Client: What surface of the target does this antibody cover?

Consultant: A loop and its neighbouring helices on a GYD domain-containing protein from Chloroflexota. The loop is largely polar, while the helices offer alanines, leucines and other hydrophobic side chains.

Client: The target sequence is: MARYLATIEGTTEAFRGFIQNPENRQTANQPLFNSLGFDIEHYWFGVGETNIYLVFTTADDDADTQALVMAVCASGIVHSMKVSRIMTAEEGVVAMKRAAAIVYSAPGNS

The starting antibody Fv is: VH: QVQLVQSGAEVKKPGASVKVSCKGSGYFFLLNAMHWVRQAPGQRLEWIGEIITLKGVAKYNQKFKGRVTLTVDISASTAYMELSSLRSEDTAVYYCARLAFIVGSYIDIWGQGTLVTVSS VL: DVVMTQSPLSLPVTPGEPASISCRSSQSLQRDDGVNKLNWYLQKPGQSPQLLIYGAIYRYSGVPDRFSGSGSGTDFTLKISRVEAEDVGVYYCMQDYQLPFTFGQGTKVEIK

In silico complex, binder last:
């Protein structure tokens, strides 16, 4: 399961739309994301800024995620969108154990 | 301006199929759902199904199970509805209608309608 | 399926007078964020439906302020404060709370 953090700068038009139709944006967008094979875990508004922070997951490959990013950017509804692949703290423990194995060589390597 | 332009009226015999096209313009086609709705003479509007245009994922009203197929041609910004095994009660005006996900979550724009007449 | 019931089914009106159309759903259309997933459409003679009200209470862009929506849960109302000749046609409520989307029977509004 791949997890992504999207940092989205909304346009004036997007925020006008939100004000004209107040609703939970995670709930409103979830059917679209689910239909595309994604699940929204978190939808946050940056306080005092125009950024929206979106955490979503997929079982599909990175091409589907990149296609979503490209389509959203081409739509003109966002000023910018930056997507980073992220992992949980628990997944990070697996990475730490593998890093330890890389650093500690068999006797006679040092 | 946002427009949905549908193909012209069709006359079909029972048991045939019909394929209605719906071309979108004036908006970004891919981040929307296209819905299909019909209206038989003197009857209420009836939802047929939806297709999410980015991946072509469709959902159908179970009333039409097995007889309706929704598709998209992304390069032509066109959605299609095919209804097979036509019956006289399928005589209706068929509409496409847009649902924009990202900013709104409601059907706002409708095509002009396509009359499909099924008669022997 | 959610059953949508409109009343009246026929509504003759005099221009300049108010009109009111009721819509009832077989289950609540209210989401957990308080939004009611109920829309109102007008189908003028020979035309496709056009959106008037979404979310039960919000006027769509370009819709005159003589149109207003109210209600929540299972009971909804569309009001026209002063009917004009151009307002004739069939009015439909529609729920977009869950698939399949379903419509009321329609209310035919006509002059006189």
């Amino acid at each position: 399961m791949a997890r992504y953090l999207a940092t989205i700068e909304g346009t004036t038009e997007a925020f006008r739309g939100f004000i004209q139709n107040p609703e939970n944006r995670q709930t409103a967008n979830q059917p679209l994301f689910n239909s595309l094979g994604f699940d929204i875990e978190h939808y946050w508004f940056g306080v005092g800024e125009t950024n929206i922070y979106l955490v979503f997951t997929t079982a599909d490959d990175d091409a589907d995620t990149q296609a979503l990013v490209m389509a959203v950017c081409a739509s003109g509804i966002v000023h910018s969108m930056k997507v980073s692949r992220i992992m949980t703290a628990e997944e990070g423990v697996v990475a730490m154990k593998r890093a330890a194995a890389i650093v500690y060589s068999a006797p006679g390597n040092s | 301006q946002v427009q949905l332009v549908q193909s012209g009226a069709e006359v079909k015999k029972p048991g045939a199929s019909v394929k209605v096209s719906c071309k979108g313009s004036g908006y970004f086609f891919l981040l929307n759902a296209m819905h299909w709705v019909r209206q038989a003479p003197g009857q209420r509007l009836e939802w047929i199904g939806e297709i999410i245009t980015l991946k072509g994922v469709a959902k159908y009203n179970q009333k039409f199970k097995g007889r309706v197929t929704l598709t998209v041609d992304i390069s032509a910004s066109t959605a299609y509805m095919e209804l097979s095994s036509l019956r006289s009660e399928d005589t209706a005006v068929y509409y496409c209608a847009r649902l924009a996900f990202i900013v709104g979550s409601y059907i706002d724009i409708w095509g002009q309608g396509t009359l499909v007449t099924v008669s022997s | 399926d959610v059953v949508m019931t409109q009343s009246p089914l026929s509504l003759p009106v005099t221009p300049g007078e108010p009109a009111s159309i009721s819509c009832r759903s077989s289950q609540s259309l209210q989401r957990d964020d308080g939004v009611n997933k109920l829309n109102w459409y007008l189908q003028k003679p020979g035309q496709s439906p056009q959106l008037l009200i979404y979310g039960a209470i919000y006027r769509y862009s370009g819709v005159p302020d003589r149109f207003s929506g109210s209600g929540s849960g299972t009971d909804f109302t569309l009001k026209i404060s002063r009917v004009e000749a151009e307002d004739v046609g069939v009015y439909y409520c529609m729920q977009d709370y869950q698939l399949p989307f379903t419509f009321g029977q329609g209310t035919k509004v006509e002059i006189k």

Consultant: The structures and outcomes are all model predictions, so experiments might show something different. Numbering is sequential along each chain. Let's call antibody residues heavy or light; all others are the target's. Each candidate is built on and compared with the reference, the best design so far.

Client: Light Tyr54, in the framework, hydrogen-bonds to the Gln20 backbone and rests against Asn21. Does light Tyr54 to Ser improve the fit?

Consultant: Yes, predicted binding improves greatly, and this becomes the reference. The serine hydrogen-bonds to Asn21, and heavy Val103 gains Ala14, Phe18 and Ile77, though heavy Leu54 leaves Ala71. Removing the ring may let the antibody settle closer.

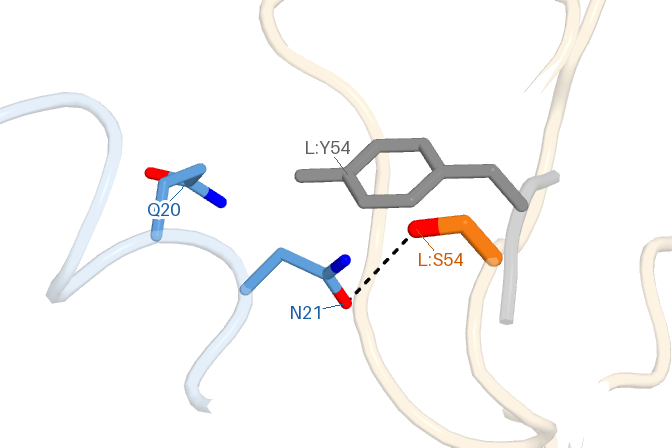
Light Tyr54 to Ser beside Gln20 and Asn21, with the old side chain gray, the new one orange and target residues blue. Only one of the repeated predictions is pictured each time, with dashes for its possible hydrogen bonds; some don't hold up in repeat predictions, and the text doesn't count them.

Client: Heavy Ile52 grazes Pro31, Leu32 and Ser35, and light Tyr58 lies against Asn21 and Pro22. Is heavy Ile52 to Leu with light Tyr58 to Ala better, worse or a tie?

Consultant: Far worse, by prediction. The leucine meets Leu32 and Ser35, but the alanine only brushes Gln20 and Asn21. Heavy Val103 loses Ala14 and Phe18, and heavy Gly104 its bond to Arg25. The missing ring is a plausible cause, though not isolated.

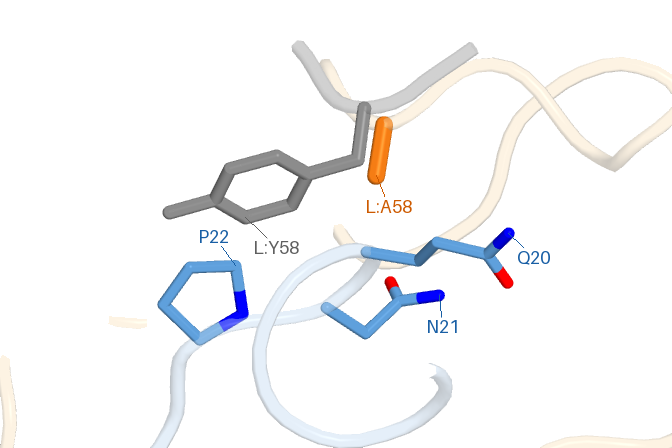
Light Tyr58 to Ala near Gln20, Asn21 and Pro22.

Client: Heavy Ile102 touches Ile77 and bonds through its backbone to Arg25; heavy Val103 touches Ala14, Phe18 and Ile77. What would you anticipate from heavy Ile102 to Leu with heavy Val103 to Thr?

Consultant: A predicted improvement, and both carry forward. The leucine keeps the same partners, the threonine retains only Ile77, and heavy Phe101 gains Pro31. The loop may sit more comfortably, but the contacts don't clearly explain the gain.

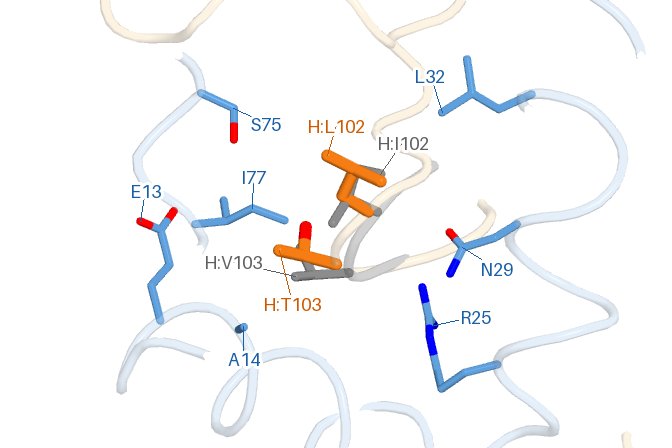
Heavy Ile102 to Leu and Val103 to Thr among target residues including Ala14, Arg25 and Ile77.

Client: Light Val35 touches Glu23, while light Tyr58 covers Asn21 and Pro22 and now hydrogen-bonds to the Pro22 backbone. What's the effect of light Val35 to Thr with light Tyr58 to Arg?

Consultant: Strongly negative in the model. The threonine still touches Glu23, but the arginine keeps only the Pro22 packing, and light Arg31 loses Glu23 and Thr27. A flexible, charged chain probably replaces the flat ring poorly, though either substitution could contribute.

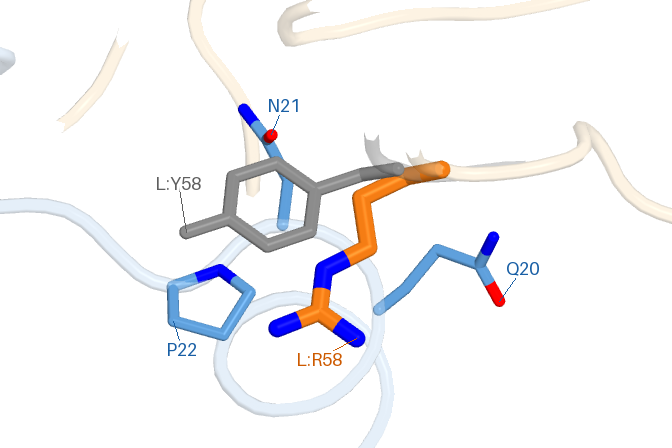
Light Tyr58 to Arg near Gln20, Asn21 and Pro22.

Client: Heavy Gly104 bonds through its backbone to Arg25, and light Tyr60 skims Gln20. Does heavy Gly104 to Ser with light Tyr60 to Phe make a stronger binder or a weaker one?

Consultant: Neither; computed binding is about equal, so the reference stays. Both contacts persist, although light Tyr58 loses its hydrogen bond. Apparently the backbone bond doesn't require glycine, and the peripheral hydroxyl adds little.

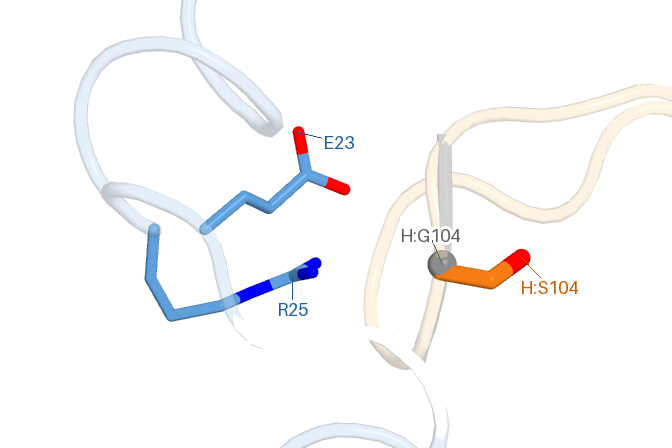
Heavy Gly104 to Ser beside Glu23 and Arg25.

Client: Heavy Phe28 rests on Ala74 and Ser75. Light Asp33 touches Asn24 and bonds to its backbone, but sits near the similarly charged Glu23. Does heavy Phe28 to Leu with light Asp33 to Ser improve complementarity?

Consultant: No, predicted binding worsens greatly. The leucine reaches Ala71, Ala74 and Ser75, but the serine has no lasting contact. Light Arg31 loses Glu23 and Thr27, and heavy Phe101 loses Pro31. The aspartate may organize its loop despite the repulsion, and the lost ring may matter too.

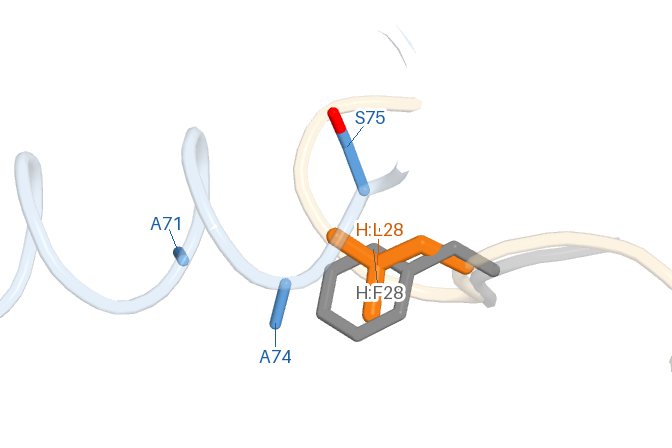
Heavy Phe28 to Leu beside Ala71, Ala74 and Ser75.

Client: Heavy Lys55 touches Leu36, bonds to its backbone and forms a salt bridge with Asp64; heavy Ala100 has no stable contact. How would you tag heavy Lys55 to Ser with heavy Ala100 to Val: better, worse or tie?

Consultant: Better, as modelled, making this the reference. The serine hydrogen-bonds to Ser35 and nestles against it and Leu36, while the valine stays off the target. A short polar group may suit this helix, or the valine may support its own loop.

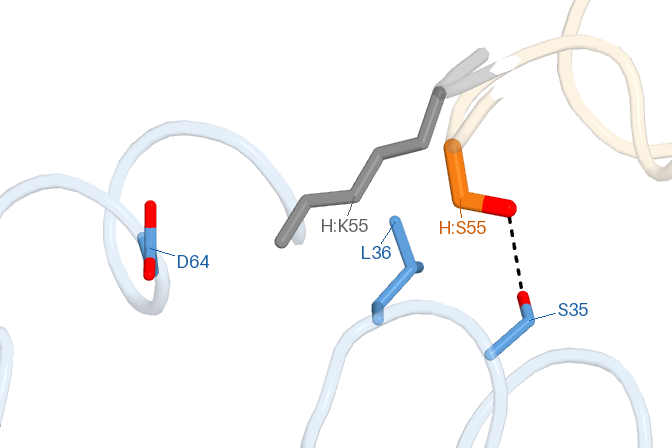
Heavy Lys55 to Ser with Ser35, Leu36 and Asp64.

Client: With heavy Ser55 against Ser35 and Leu36, what would you expect from heavy Ser55 to His?

Consultant: A decline in predicted binding. Histidine keeps Leu36 but loses Ser35, and heavy Ile52 leaves Leu32. The ring seems too bulky to reproduce serine's close hydrogen bond.

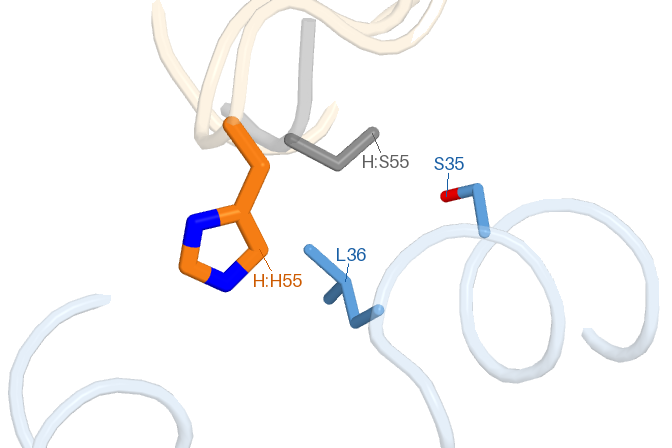
Heavy Ser55 to His beside Ser35 and Leu36.

Client: Light Asp32 has no lasting contact, and light Tyr58 holds Asn21 and Pro22. What's the effect of light Asp32 to Ser with light Tyr58 to Arg?

Consultant: Negative, the model says. The arginine again touches only Pro22, without a hydrogen bond. Light Asp33 is no longer close to Glu23, but any relief apparently fails to repay the loss.

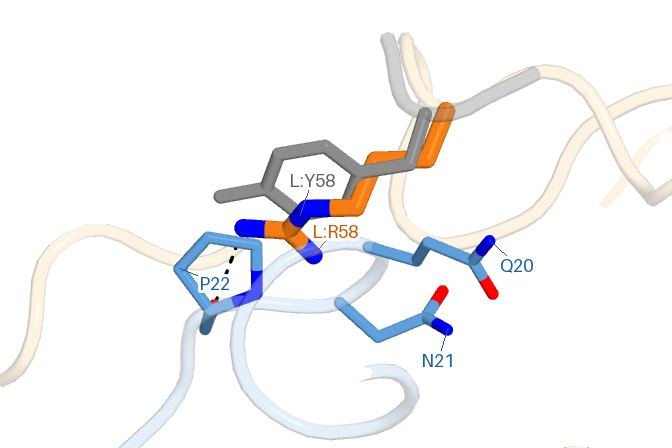
Light Tyr58 to Arg alongside Gln20, Asn21 and Pro22.

Client: Heavy Ser55 bonds to Ser35; heavy Phe101 covers Pro31 and Leu32, with a backbone bond to Arg25. Is heavy Ser55 to Thr with heavy Phe101 to Tyr stronger or weaker?

Consultant: Neither; it is predicted to bind about equally and isn't kept. Both positions retain their contacts, probably because a small hydroxyl side chain and an aromatic ring remain.

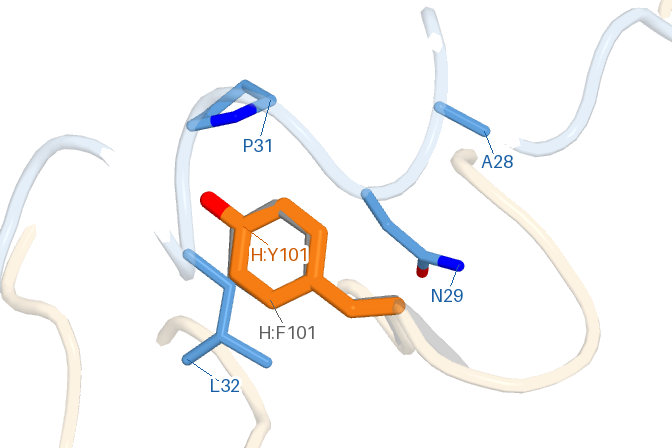
Heavy Phe101 to Tyr among Ala28, Asn29, Pro31 and Leu32.

Client: Heavy Tyr106 touches Asn21, and light Arg31 touches Thr27 and forms a salt bridge with Glu23. Does heavy Tyr106 to Thr with light Arg31 to Thr improve the interface?

Consultant: No, computed binding is essentially unchanged, and the reference stands. Neither threonine holds the target. Heavy Ser105 moves from Glu23 and Ala28 to bond with Asn21, and heavy Thr103 gains Phe18, which may compensate.

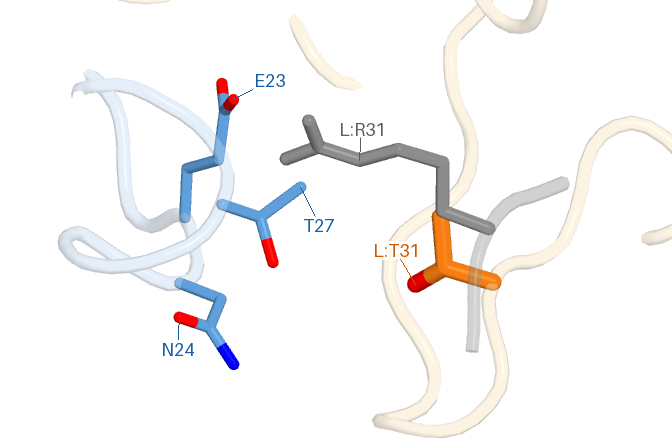
Light Arg31 to Thr near Glu23, Asn24 and Thr27.

Client: Heavy Phe28 now spans Ala71, Ala74 and Ser75, and heavy Ser55 meets Ser35 and Leu36. Better, worse or tie for heavy Phe28 to Asn with heavy Ser55 to Lys?

Consultant: Worse, by prediction. The asparagine bonds to the Ala74 backbone and touches Ser75. The lysine bonds to the Leu36 backbone, but neither it nor heavy Val57 holds Ser35. Reduced hydrophobic cover and the lost Ser35 contacts could both cost something.

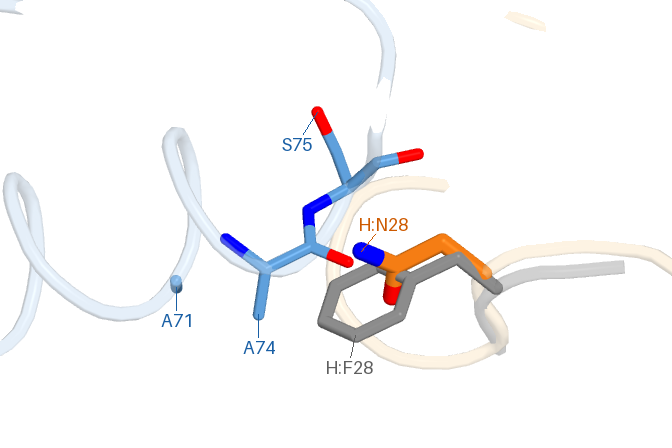
Heavy Phe28 to Asn beside Ala71, Ala74 and Ser75.

Client: Heavy Ser55 bonds to Ser35, and light Tyr58 to Pro22. What do you anticipate from heavy Ser55 to Lys with light Tyr58 to Arg?

Consultant: A large predicted decline. The lysine bonds to Leu36 and regains the Asp64 salt bridge but misses Ser35. The arginine merely touches Pro22, and heavy Ser105 loses Ala28. The salt bridge seems unable to offset poorer fits at two sites.

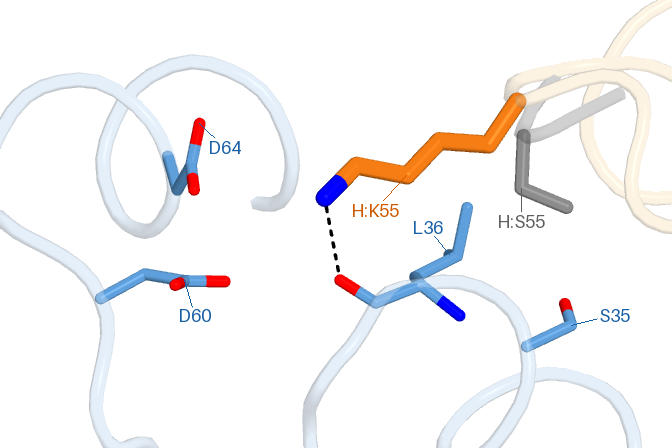
Heavy Ser55 to Lys with Ser35, Leu36, Asp60 and Asp64.

Client: Heavy Ser105 hydrogen-bonds to Glu23 and touches Ala28. Is heavy Ser105 to Ile a stronger binder than the reference, or a weaker one?

Consultant: A weaker one, as modelled. Isoleucine touches both residues and bonds to Glu23 through its own backbone, while heavy Gly104 loses its Arg25 bond. Swapping a hydroxyl for branched bulk probably displaces the loop.

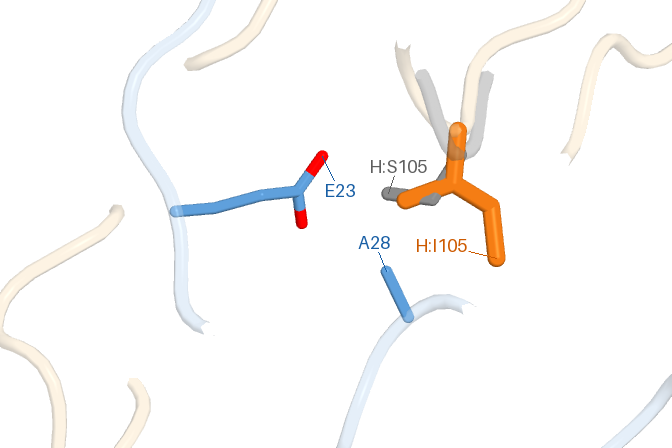
Heavy Ser105 to Ile beside Glu23 and Ala28.

Client: Heavy Ser55 and heavy Ser105 bond to Ser35 and Glu23, respectively. What's the effect of heavy Ser55 to Asp with heavy Ser105 to Arg?

Consultant: Negative, in the prediction. The aspartate keeps the Ser35 bond, but heavy Ile52 and heavy Val57 lose that residue. The arginine lies on Ala28 and Pro31 instead of pairing with Glu23. One or both sites likely prefer something small and neutral.

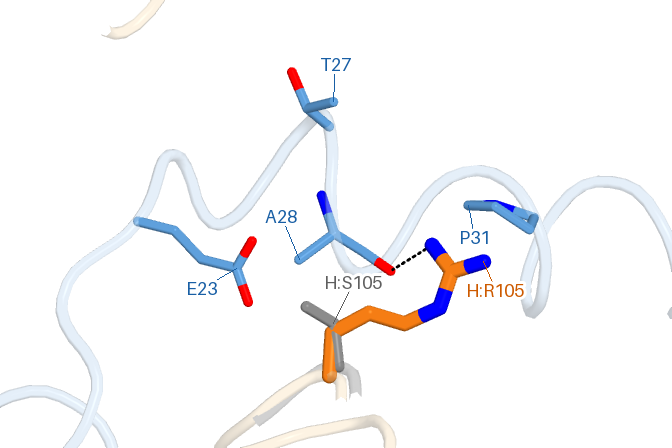
Heavy Ser105 to Arg among Glu23, Thr27, Ala28 and Pro31.

Client: Heavy Thr103 currently touches Ala14 and Ile77. Does heavy Thr103 to Val improve complementarity?

Consultant: No, expected binding is about the same, so threonine stays. Valine adds Phe18, but these similarly shaped residues appear interchangeable. That hints that heavy Leu102 drives the earlier paired gain, although the background differs.

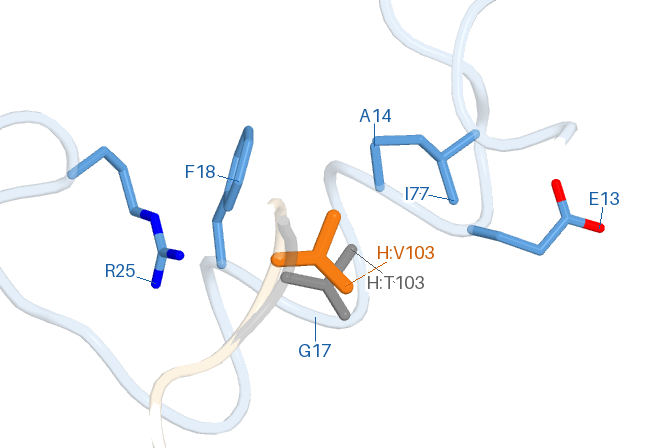
Heavy Thr103 to Val among target residues including Ala14, Phe18 and Ile77.

Client: Light Arg59 only brushes Gln20. Would you tag light Arg59 to Gln better, worse or tie?

Consultant: A predicted tie, so it isn't adopted. A backbone hydrogen bond to Gln20 appears, but at this edge it may just replace one with water.

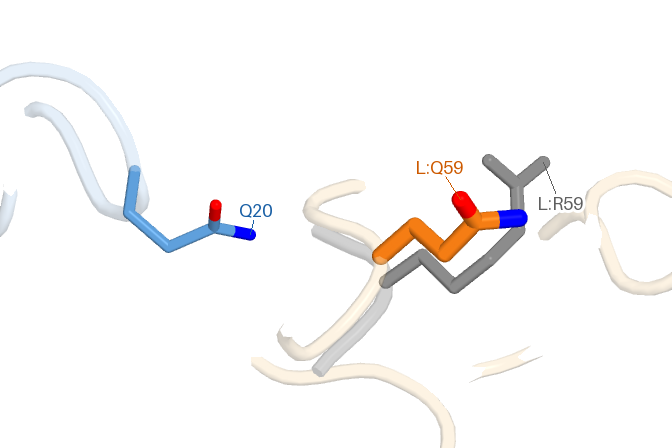
Light Arg59 to Gln beside Gln20.

Client: Which design is best overall?

Consultant: The one combining light Tyr54 to Ser with heavy Lys55 to Ser, Ala100 to Val, Ile102 to Leu and Val103 to Thr. It is predicted to bind far better than the start, with a confidently modelled interface.

Its sequence is: VH: QVQLVQSGAEVKKPGASVKVSCKGSGYFFLLNAMHWVRQAPGQRLEWIGEIITLSGVAKYNQKFKGRVTLTVDISASTAYMELSSLRSEDTAVYYCARLVFLTGSYIDIWGQGTLVTVSS VL: DVVMTQSPLSLPVTPGEPASISCRSSQSLQRDDGVNKLNWYLQKPGQSPQLLISGAIYRYSGVPDRFSGSGSGTDFTLKISRVEAEDVGVYYCMQDYQLPFTFGQGTKVEIK

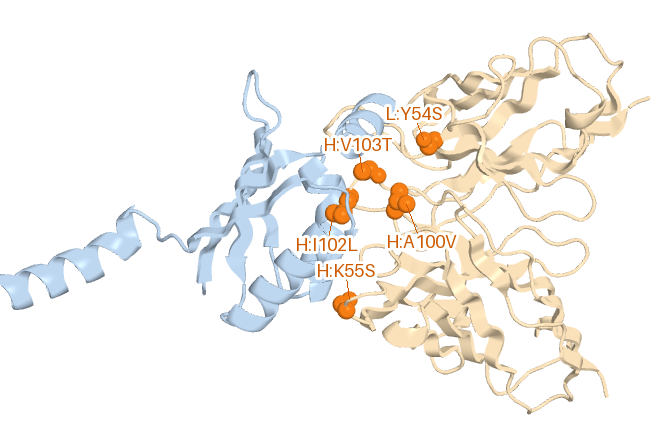
The final complex, target pale blue and binder pale orange, with side chains that differ from the start as orange spheres.

Client: So what does this target want from a binder?

Consultant: At the centre, the predictions favor a heavy-chain loop whose backbone bonds to Arg25 from heavy positions 101, 102 and 104. That loop carries an aromatic ring at heavy 101 over Pro31 and Leu32, leucine at heavy 102 against Ile77, threonine or valine at heavy 103, and a small hydroxyl side chain at heavy 105 near Glu23.

Along the helices, they favor serine or threonine at heavy 55 for Ser35, with hydrophobic cover from heavy Phe28 and the untested heavy Leu31 around Ala71. On the target's loop, they favor serine at light 54, tyrosine at light 58 over Asn21 and Pro22, and probably aspartate at light 33 for Asn24.

They argue against tyrosine at light 54 and bulk at heavy 55 or 105. Paired substitutions also caution against charge at those two heavy positions and against losing the rings at light 58 or heavy 28. Overall, close fit and well-placed hydrogen bonds appear to count for more here than salt bridges.